Engineer: A methionine sits on one of the helices at this site, in a stretch otherwise rich in alanines, leucines and acidic residues. What protein is it part of, and how does the binder meet it?

The target sequence is: MASALRLNTLLNRQFQPDDRLLDTLRNELKLLDGLCRTLGVSELSSFVDTTALELQAAVAMLDDEAKKAVPEPDPQTGQIWGIEDVSWQPVAAGMSTLEALQHHLRKSPHSGLNSNKVRDLLEELDYCISTLAPLETEGAQFHLAVDESGQR

The starting design, a 76-residue minibinder, is: NERFEALERRFEEATDDPDPDPDEIAELIEEAKDEIKELAKSAGGFDPREYRKLIREVLRFIVRMAEFIAEQEEAR

Structure prediction before any mutation:
């Protein structure tokens, strides 16, 4: 397993990370984007943010002297990036895509997915929807961050 | 930041070539790493948030250049 997605939310400038690793959504992202196009909703990948992964890779390329130049974590995020450095999308837009995918996968088999994959996808979609739904009316924003920390 | 902007311009020019030289881009990566060190030497002259922003911009640039080289080798 190479990587996963993680759900990050922003409400009233307060960043909230999440510990749930969404590995099946990550692994099937291309297929899910194709379903999004068929269903007429925004592609799931349009909500994905790669900034943290990119910065982590860049720091790994630095020698020890240059690594000392890397700043202390941003107080708002606890990371070397701030809330202004990453993409944020309205929860309402994400809910449209997530609910369309959930509804479709519950009703229709897909030739690229066995029943175990469908179950795992539905569990991860339900997690995202349950986490985001209370925030939708509050004007919160979110993204799906790429996380490779589980790959060692 | 004139030095960083010059590096960006040089990368743009190097990649406009239909046959880009990966050694030239590797040199730009090393110069960008040197820019990280130069920013650290003048860190006391920056507001901490401004310093974080500048370091992040140079780091993103390094990754973009490294990805370009990797894509070129994959296309061979």
């Amino acid at each position: 397993m190479a990587s996963a997605l993680r759900l990050n939310t922003l409400l009233n400038r307060q960043f909230q990370p999440d510990d749930r690793l969404l590995d099946t959504l990550r692994n099937e992202l291309k297929l899910l984007d194709g379903l999004c196009r068929t269903l007429g909703v925004s592609e799931l990948s349009s909500f994905v943010d790669t900034t943290a992964l990119e910065l982590q890779a860049a720091v790994a390329m630095l020698d020890d002297e240059a690594k000392k130049a890397v700043p202390e974590p941003d107080p708002q995020t606890g990371q070397i990036w701030g809330i202004e450095d990453v993409s944020w999308q309205p929860v309402a837009a994400g809910m449209s895509t997530l609910e369309a995918l959930q509804h479709h996968l519950r009703k229709s088999p897909h030739s690229g997915l066995n029943s175990n994959k469908v179950r795992d996808l539905l569990e991860e979609l339900d997690y995202c929807i349950s986490t985001l739904a209370p925030l939708e009316t509050e004007g919160a924003q979110f993204h799906l961050a790429v996380d490779e920390s589980g790959q060692r | 930041n004139e030095r960083f902007e010059a590096l960006e311009r040089r990368f743009e020019e190097a990649t406009d070539d239909p046959d880009p030289d990966p050694d030239e881009i590797a040199e730009l990566i090393e110069e960008a790493k040197d820019e990280i060190k130069e920013l650290a030497k003048s860190a006391g002259g920056f507001d901490p948030r401004e310093y974080r922003k500048l370091i992040r911009e140079v780091l993103r640039f390094i990754v973009r250049m490294a990805e370009f080289i990797a894509e070129q080798e994959e296309a061979r």

Analyst: The target is a histidine kinase from Pseudomonadaceae, possibly just one domain of it. All the structures and outcomes here are computational predictions about the interface, and none is a measurement.

The methionine is the target's Met61, which meets binder Lys33, Ile62 and Ala66. The binder's second helix runs alongside target Asp63, Glu65, Ala66 and Ala69. Its third helix lays Leu59 against target Leu55, Ala58, Val59 and Leu62, and reaches the loop holding Pro71 and Asp74.

Engineer: The first round changes binder Ile55 to Tyr. The isoleucine rests on target Pro71. What happens?

Analyst: Predicted affinity stays about level, so isoleucine remains. The tyrosine spreads across target Ala69, Val70, Pro71 and Ile80, while binder Arg52 gains contact with Pro73 and hydrogen bonds to the backbone of Glu72 and Pro73. A ring evidently fits, but the added contacts bring no clear benefit.

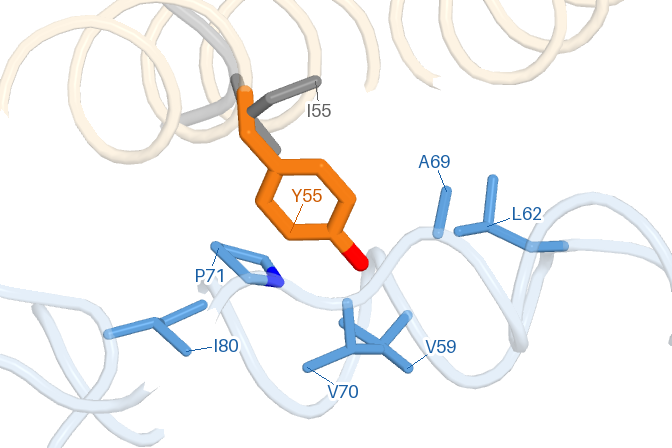
Binder Ile55 to Tyr near target Ala69, Val70, Pro71 and Ile80, with the old side chain gray, the new one orange and target residues blue. Throughout, dashed lines are the polar contacts of just the one model drawn; a bond that most other predictions lack is treated as absent in the text.

Engineer: What about Arg52 to His? That arginine lies against target Pro71 and forms a salt bridge with Asp74.

Analyst: The prediction barely separates the two, and arginine stays. Histidine keeps the Pro71 contact and loses Asp74, while binder Ile36 picks up target Leu62. The salt bridge seems dispensable here, perhaps because water competes well for charges on a loop.

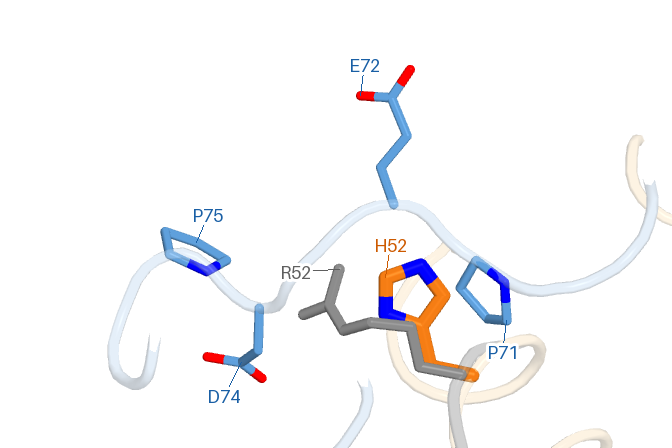
Binder Arg52 to His, shown with target Pro71, Glu72, Asp74 and Pro75.

Engineer: Binder Lys33 lies along target Met61 and hydrogen-bonds to its backbone. How does Lys33 to Trp fare?

Analyst: It comes out far behind in the prediction and is dropped. The model cannot place the binder with any confidence, so there are no new contacts to read. Lysine offers a slim carbon chain with a hydrogen-bond donor at its tip, and a rigid double ring probably cannot fill that role.

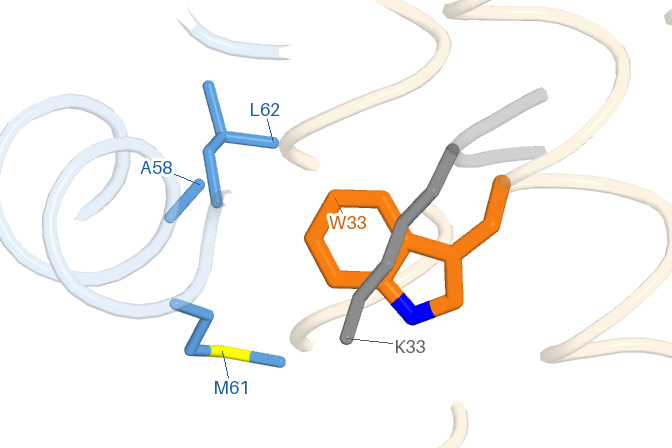
Binder Lys33 to Trp, shown with target Ala58, Met61 and Leu62.

Engineer: And Glu27 to Asp, in the binder's second helix? The glutamate has no consistent contact with the target.

Analyst: Expected affinity is essentially unchanged, and the mutation is left behind. Aspartate keeps the charge and doesn't engage the target either.

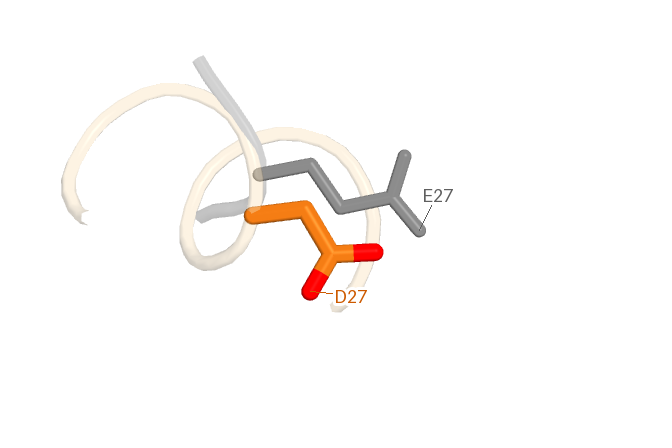
Binder Glu27 to Asp, with no target residue near enough to draw.

Engineer: Back at the arginine touching target Pro71 and Asp74, what does Arg52 to Asn do?

Analyst: By the model, the design is about as likely to bind as before, so the starting sequence stands. Asparagine touches only Pro71, and binder Tyr51 slips off that proline. As with histidine, a shorter polar residue seems to serve without the salt bridge.

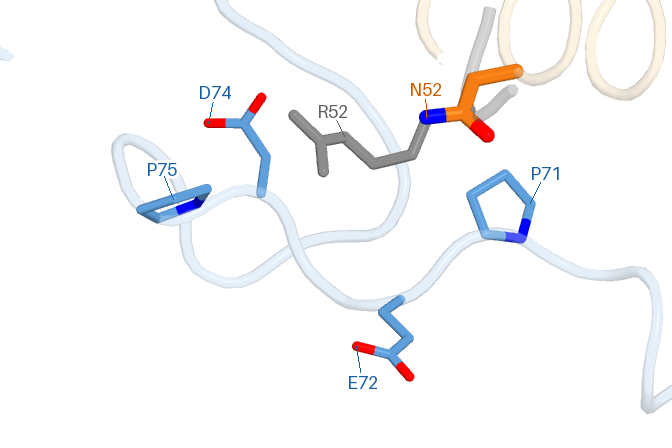
Binder Arg52 to Asn beside target Pro71, Glu72, Asp74 and Pro75.

Engineer: This round is Val63 to Ser, in the binder's third helix. The valine sits against target Glu54 and Ala58.

Analyst: That is predicted to strengthen binding, and it becomes the best design so far. Serine stays against Glu54 and hydrogen-bonds to its backbone. Binder Arg60 gains contact with target Thr51 and a salt bridge to Glu54, and binder Ile29 reaches Met61, though Tyr51 leaves Pro71. The new hydrogen bond may help, and removing valine's branch may let the helices settle together differently.

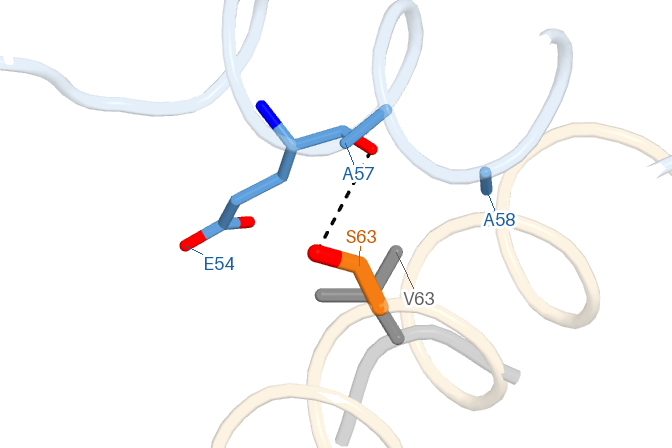
Binder Val63 to Ser, shown with target Glu54, Ala57 and Ala58.

Engineer: With Ser63 in place, what about Glu67 to Arg? The glutamate makes no lasting target contact.

Analyst: The prediction is a near tie, and glutamate stays. Arginine finds no regular partner either, which may be why reversing the charge matters so little.

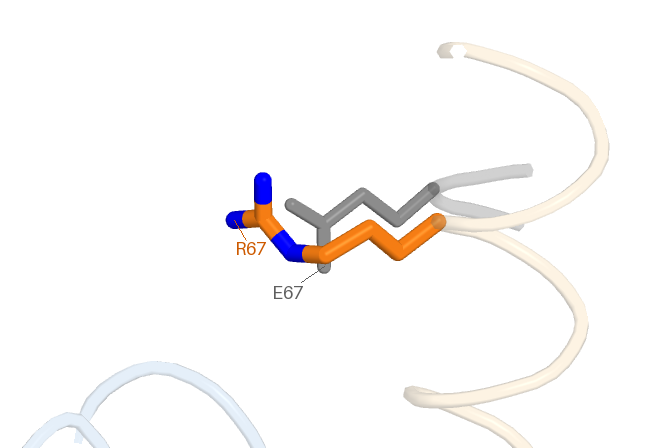
Binder Glu67 to Arg, with no target residue close enough to show.

Engineer: Binder Ile36 only grazes target Ala66 and Ala69. What comes of Ile36 to Gln?

Analyst: Predicted affinity falls sharply, so isoleucine is kept. Glutamine hydrogen-bonds to the backbone of target Ala66, and binder Tyr51 regains Pro71, but binder Ala40 loses target Ala69. A polar amide probably suits this nonpolar patch poorly, and the isoleucine may also support the binder's own helix packing. Light contact doesn't mean a position is free to change.

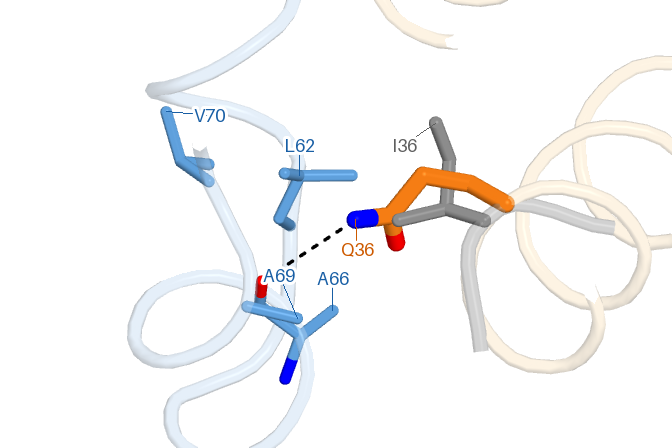
Binder Ile36 to Gln among target Leu62, Ala66, Ala69 and Val70.

Engineer: How about Lys33 to Arg? The lysine still has its packing and backbone hydrogen bond with target Met61.

Analyst: The swap is expected to reduce affinity, and lysine stays. Arginine preserves the hydrogen bond but leans on target Leu62 in place of Met61, and binder Arg60 loses target Leu55. Together with the tryptophan result, this suggests that lysine's slender shape matters, and that positive charge alone is not enough.

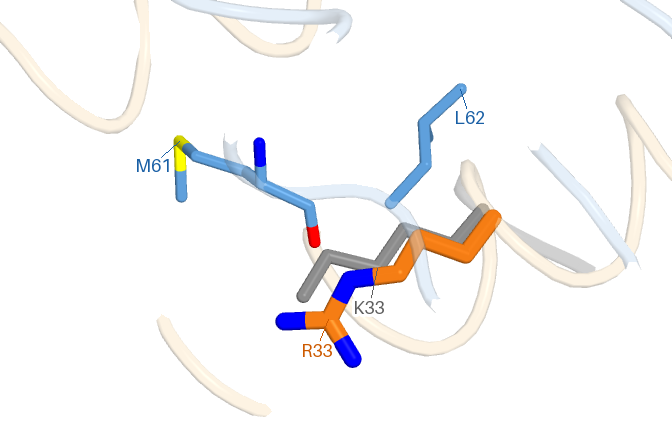
Binder Lys33 to Arg next to target Met61 and Leu62.

Engineer: Now Arg60 to Lys. This binder arginine touches target Thr51 and Leu55, hydrogen-bonds to Thr51 and the Asp85 backbone, and forms a salt bridge with Glu54.

Analyst: Lysine comes out ahead in the prediction, so the best design so far now carries Ser63 and Lys60. It keeps the packing on Thr51 and Leu55 and the bond to the Asp85 backbone, but gives up the Thr51 hydrogen bond and the salt bridge. Binder Arg56 gains a salt bridge to target Asp74 and binder Arg52 reaches Pro75, while binder Leu59 loses Leu62. The smaller tip may let the third helix sit better against the target's loop, so the benefit could arise at neighboring positions.

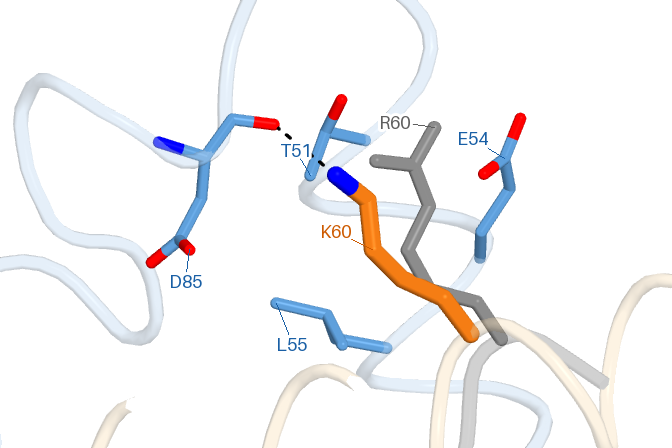
Binder Arg60 to Lys, shown with target Thr51, Glu54, Leu55 and Asp85.

Engineer: What does Lys41 to Arg do? That binder lysine has no stable contact with the target.

Analyst: The design is less likely to bind, by the model, and the mutation is discarded. Arginine forms a salt bridge with target Glu65, and binder Leu59 recovers Leu62. However, binder Lys33 loses its own contact with Leu62, and Arg52 loses Pro75. Reaching for Glu65 may pull the binder slightly out of position.

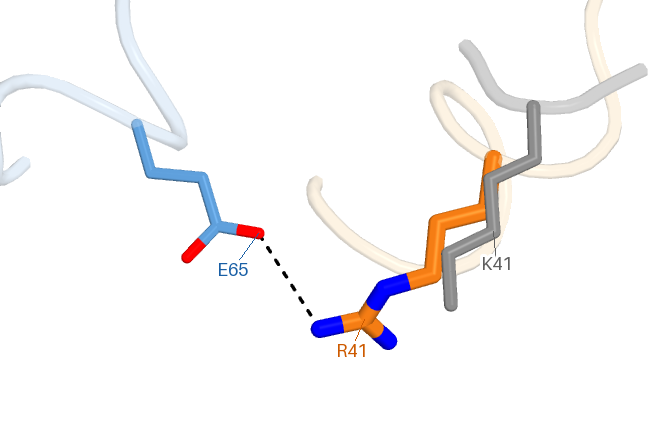
Binder Lys41 to Arg, shown with target Glu65.

Engineer: Binder Ser63 rests on target Glu54 and bonds to its backbone. What about Ser63 to Thr?

Analyst: It is predicted to weaken binding, so serine remains. Threonine keeps the Glu54 contacts and adds a hydrogen bond to the backbone of target Ala58. Yet binder Ile29 comes off Met61, and Arg52 loses both Pro75 and its salt bridge to Asp74. Threonine branches right next to the backbone, as valine does, and that shape may disturb how the helices meet.

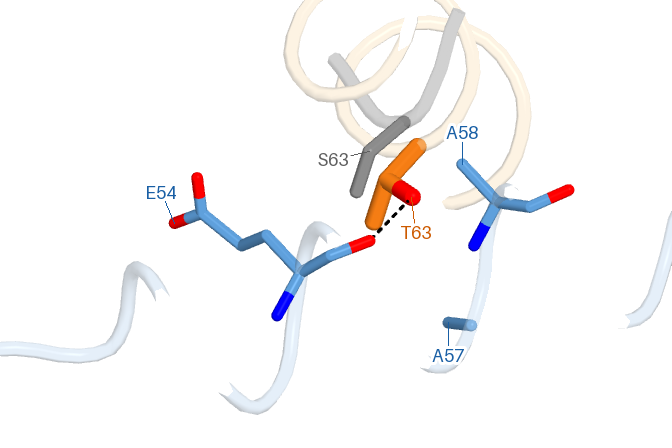
Binder Ser63 to Thr beside target Glu54, Ala57 and Ala58.

Engineer: Glu67 to Arg comes up again, this time alongside Lys60. The glutamate still has no regular target partner.

Analyst: Once again predicted affinity hardly moves, and glutamate is retained. Arginine now makes a salt bridge with target Glu54, but a charge pair at the rim of the interface probably gains little over contact with water.

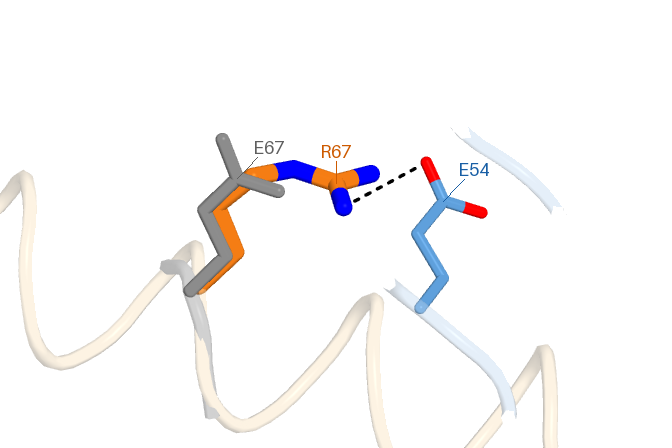
Binder Glu67 to Arg, shown with target Glu54.

Engineer: And Phe4 to Leu, in the binder's first helix? The phenylalanine doesn't engage the target.

Analyst: The two are about even in the prediction, so phenylalanine stays. Leucine doesn't engage it either. Binder Ile36 shifts from target Ala66 to Leu62, apparently at little cost.

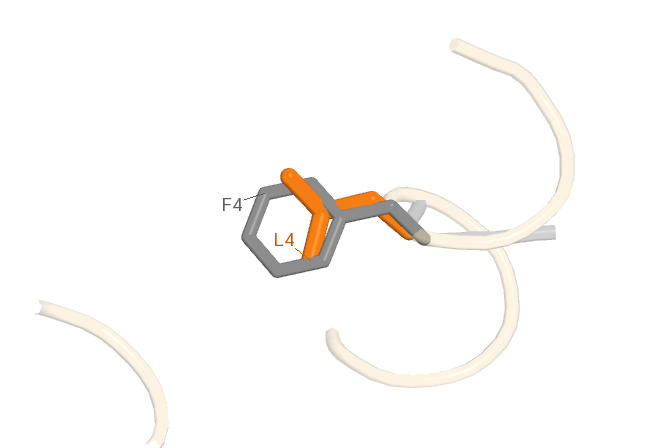
Binder Phe4 to Leu, with no target residue within drawing range.

Engineer: Binder Pro22, at the start of the second helix, also lacks a consistent target contact. What follows from Pro22 to Leu?

Analyst: No real change in binding is predicted, and it isn't carried forward. Leucine stays clear of the target too, so this position seems to have little bearing on the interface.

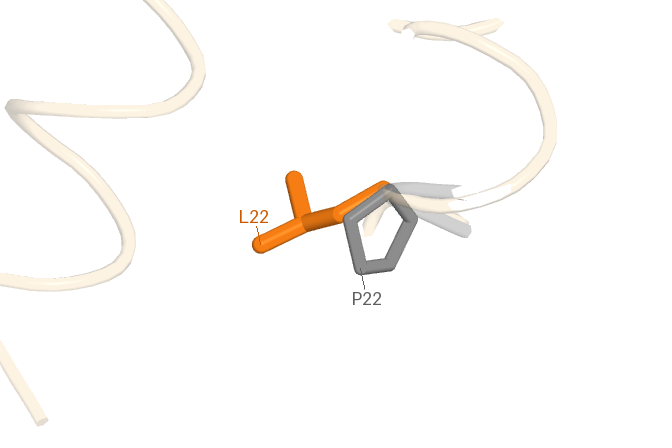
Binder Pro22 to Leu, with no target residue nearby to draw.

Engineer: What about Ser63 to Pro, replacing the serine that hydrogen-bonds to target Glu54?

Analyst: The design is far less likely to bind, by the model, and serine is kept. No reliable bound arrangement emerges. Proline has no hydroxyl and no backbone hydrogen to sustain a helix, so it probably distorts the helix that carries much of the interface.

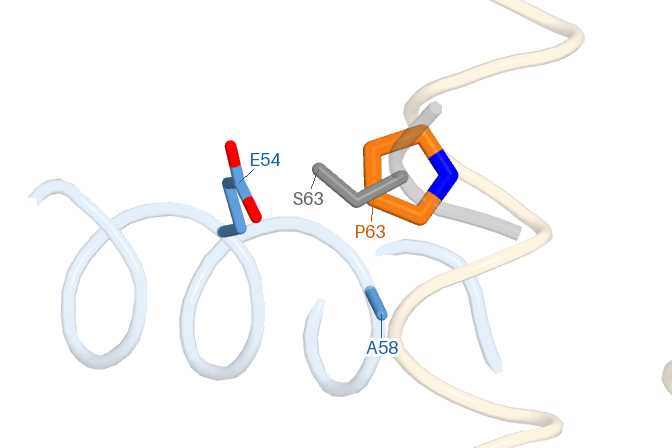
Binder Ser63 to Pro, shown with target Glu54 and Ala58.

Engineer: Binder Arg52 now touches target Pro71 and Pro75 and pairs with Asp74. How does Arg52 to Val do?

Analyst: Predicted affinity falls, so arginine stays. Valine touches only Pro71, and binder Arg56 loses its packing against Asp74. Histidine and asparagine give up the salt bridge without penalty, so that loss alone is an unlikely explanation. A branched, nonpolar residue may suit this spot poorly, or the arginine may matter more now that it reaches Pro75. The earlier comparisons use the starting design, so these can't be told apart.

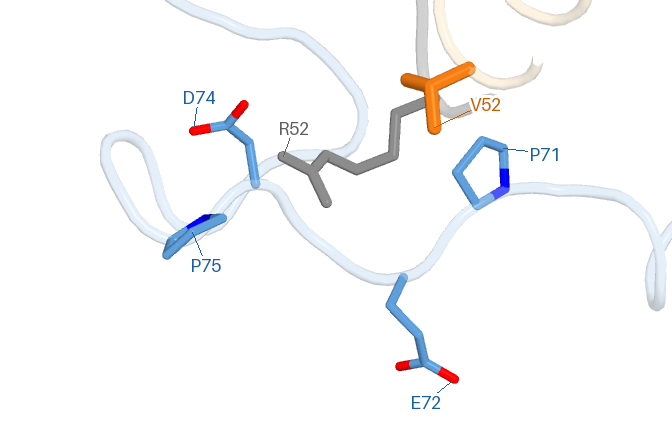
Binder Arg52 to Val near target Pro71, Glu72, Asp74 and Pro75.

Engineer: And Ser63 to Tyr, again at the serine that contacts target Glu54 and its backbone?

Analyst: Expected affinity is about the same, and serine holds its place. Tyrosine lies against target Glu54 and Ala57 without the backbone hydrogen bond. So neither small size nor that bond appears essential. The ring's packing may compensate, and tyrosine shares serine's lack of a branch at the first side-chain carbon.

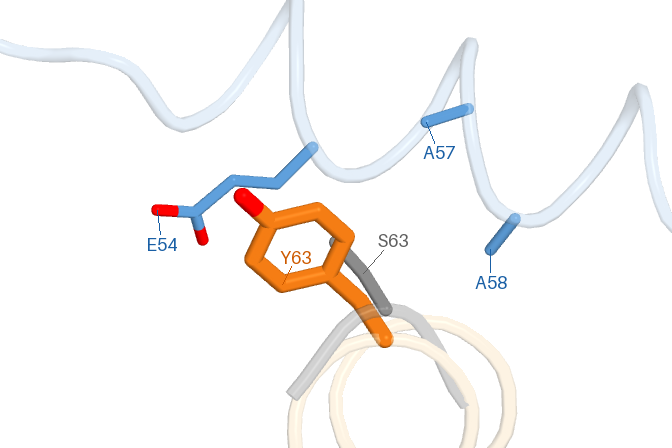
Binder Ser63 to Tyr, shown with target Glu54, Ala57 and Ala58.

Engineer: Which design is best overall?

Analyst: The one carrying Val63 to Ser and Arg60 to Lys. It comes out far ahead of the start in the prediction, and its interface is modelled with confidence.

Its sequence is: NERFEALERRFEEATDDPDPDPDEIAELIEEAKDEIKELAKSAGGFDPREYRKLIREVLKFISRMAEFIAEQEEAR

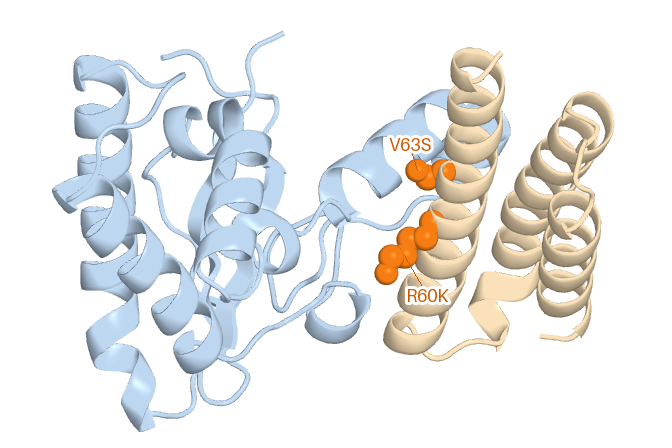
The whole final complex, with the target pale blue, the binder pale orange and the side chains that differ from the start as orange spheres.

Engineer: So what does this target want from a binder?

Analyst: The predictions favor nonpolar packing along the target's helix, bordered by basic side chains. Binder Ile29, Ile62 and Ala66 gather around target Met61, Leu59 covers target Leu55, Ala58 and Val59, and Lys37, Arg49 and Arg56 meet acidic residues. Those roles are read from the structure alone, since none of these positions is mutated.

Among the binder positions that are tested, the predictions favor lysine at 33 against Met61, isoleucine at 36 by the target's alanines, and lysine at 60 reaching the Asp85 backbone. Position 63 does best with serine or tyrosine against Glu54. Near Pro71, position 55 accepts isoleucine or tyrosine, and 52 accepts arginine or, in the starting design, a shorter polar residue.

They disfavor bulkier residues at 33, glutamine at 36, arginine at 41, valine at 52, and valine, threonine or especially proline at 63. An extra hydrogen bond or salt bridge is no assurance of better predicted binding, because what the rest of the interface gains or loses seems to matter as much.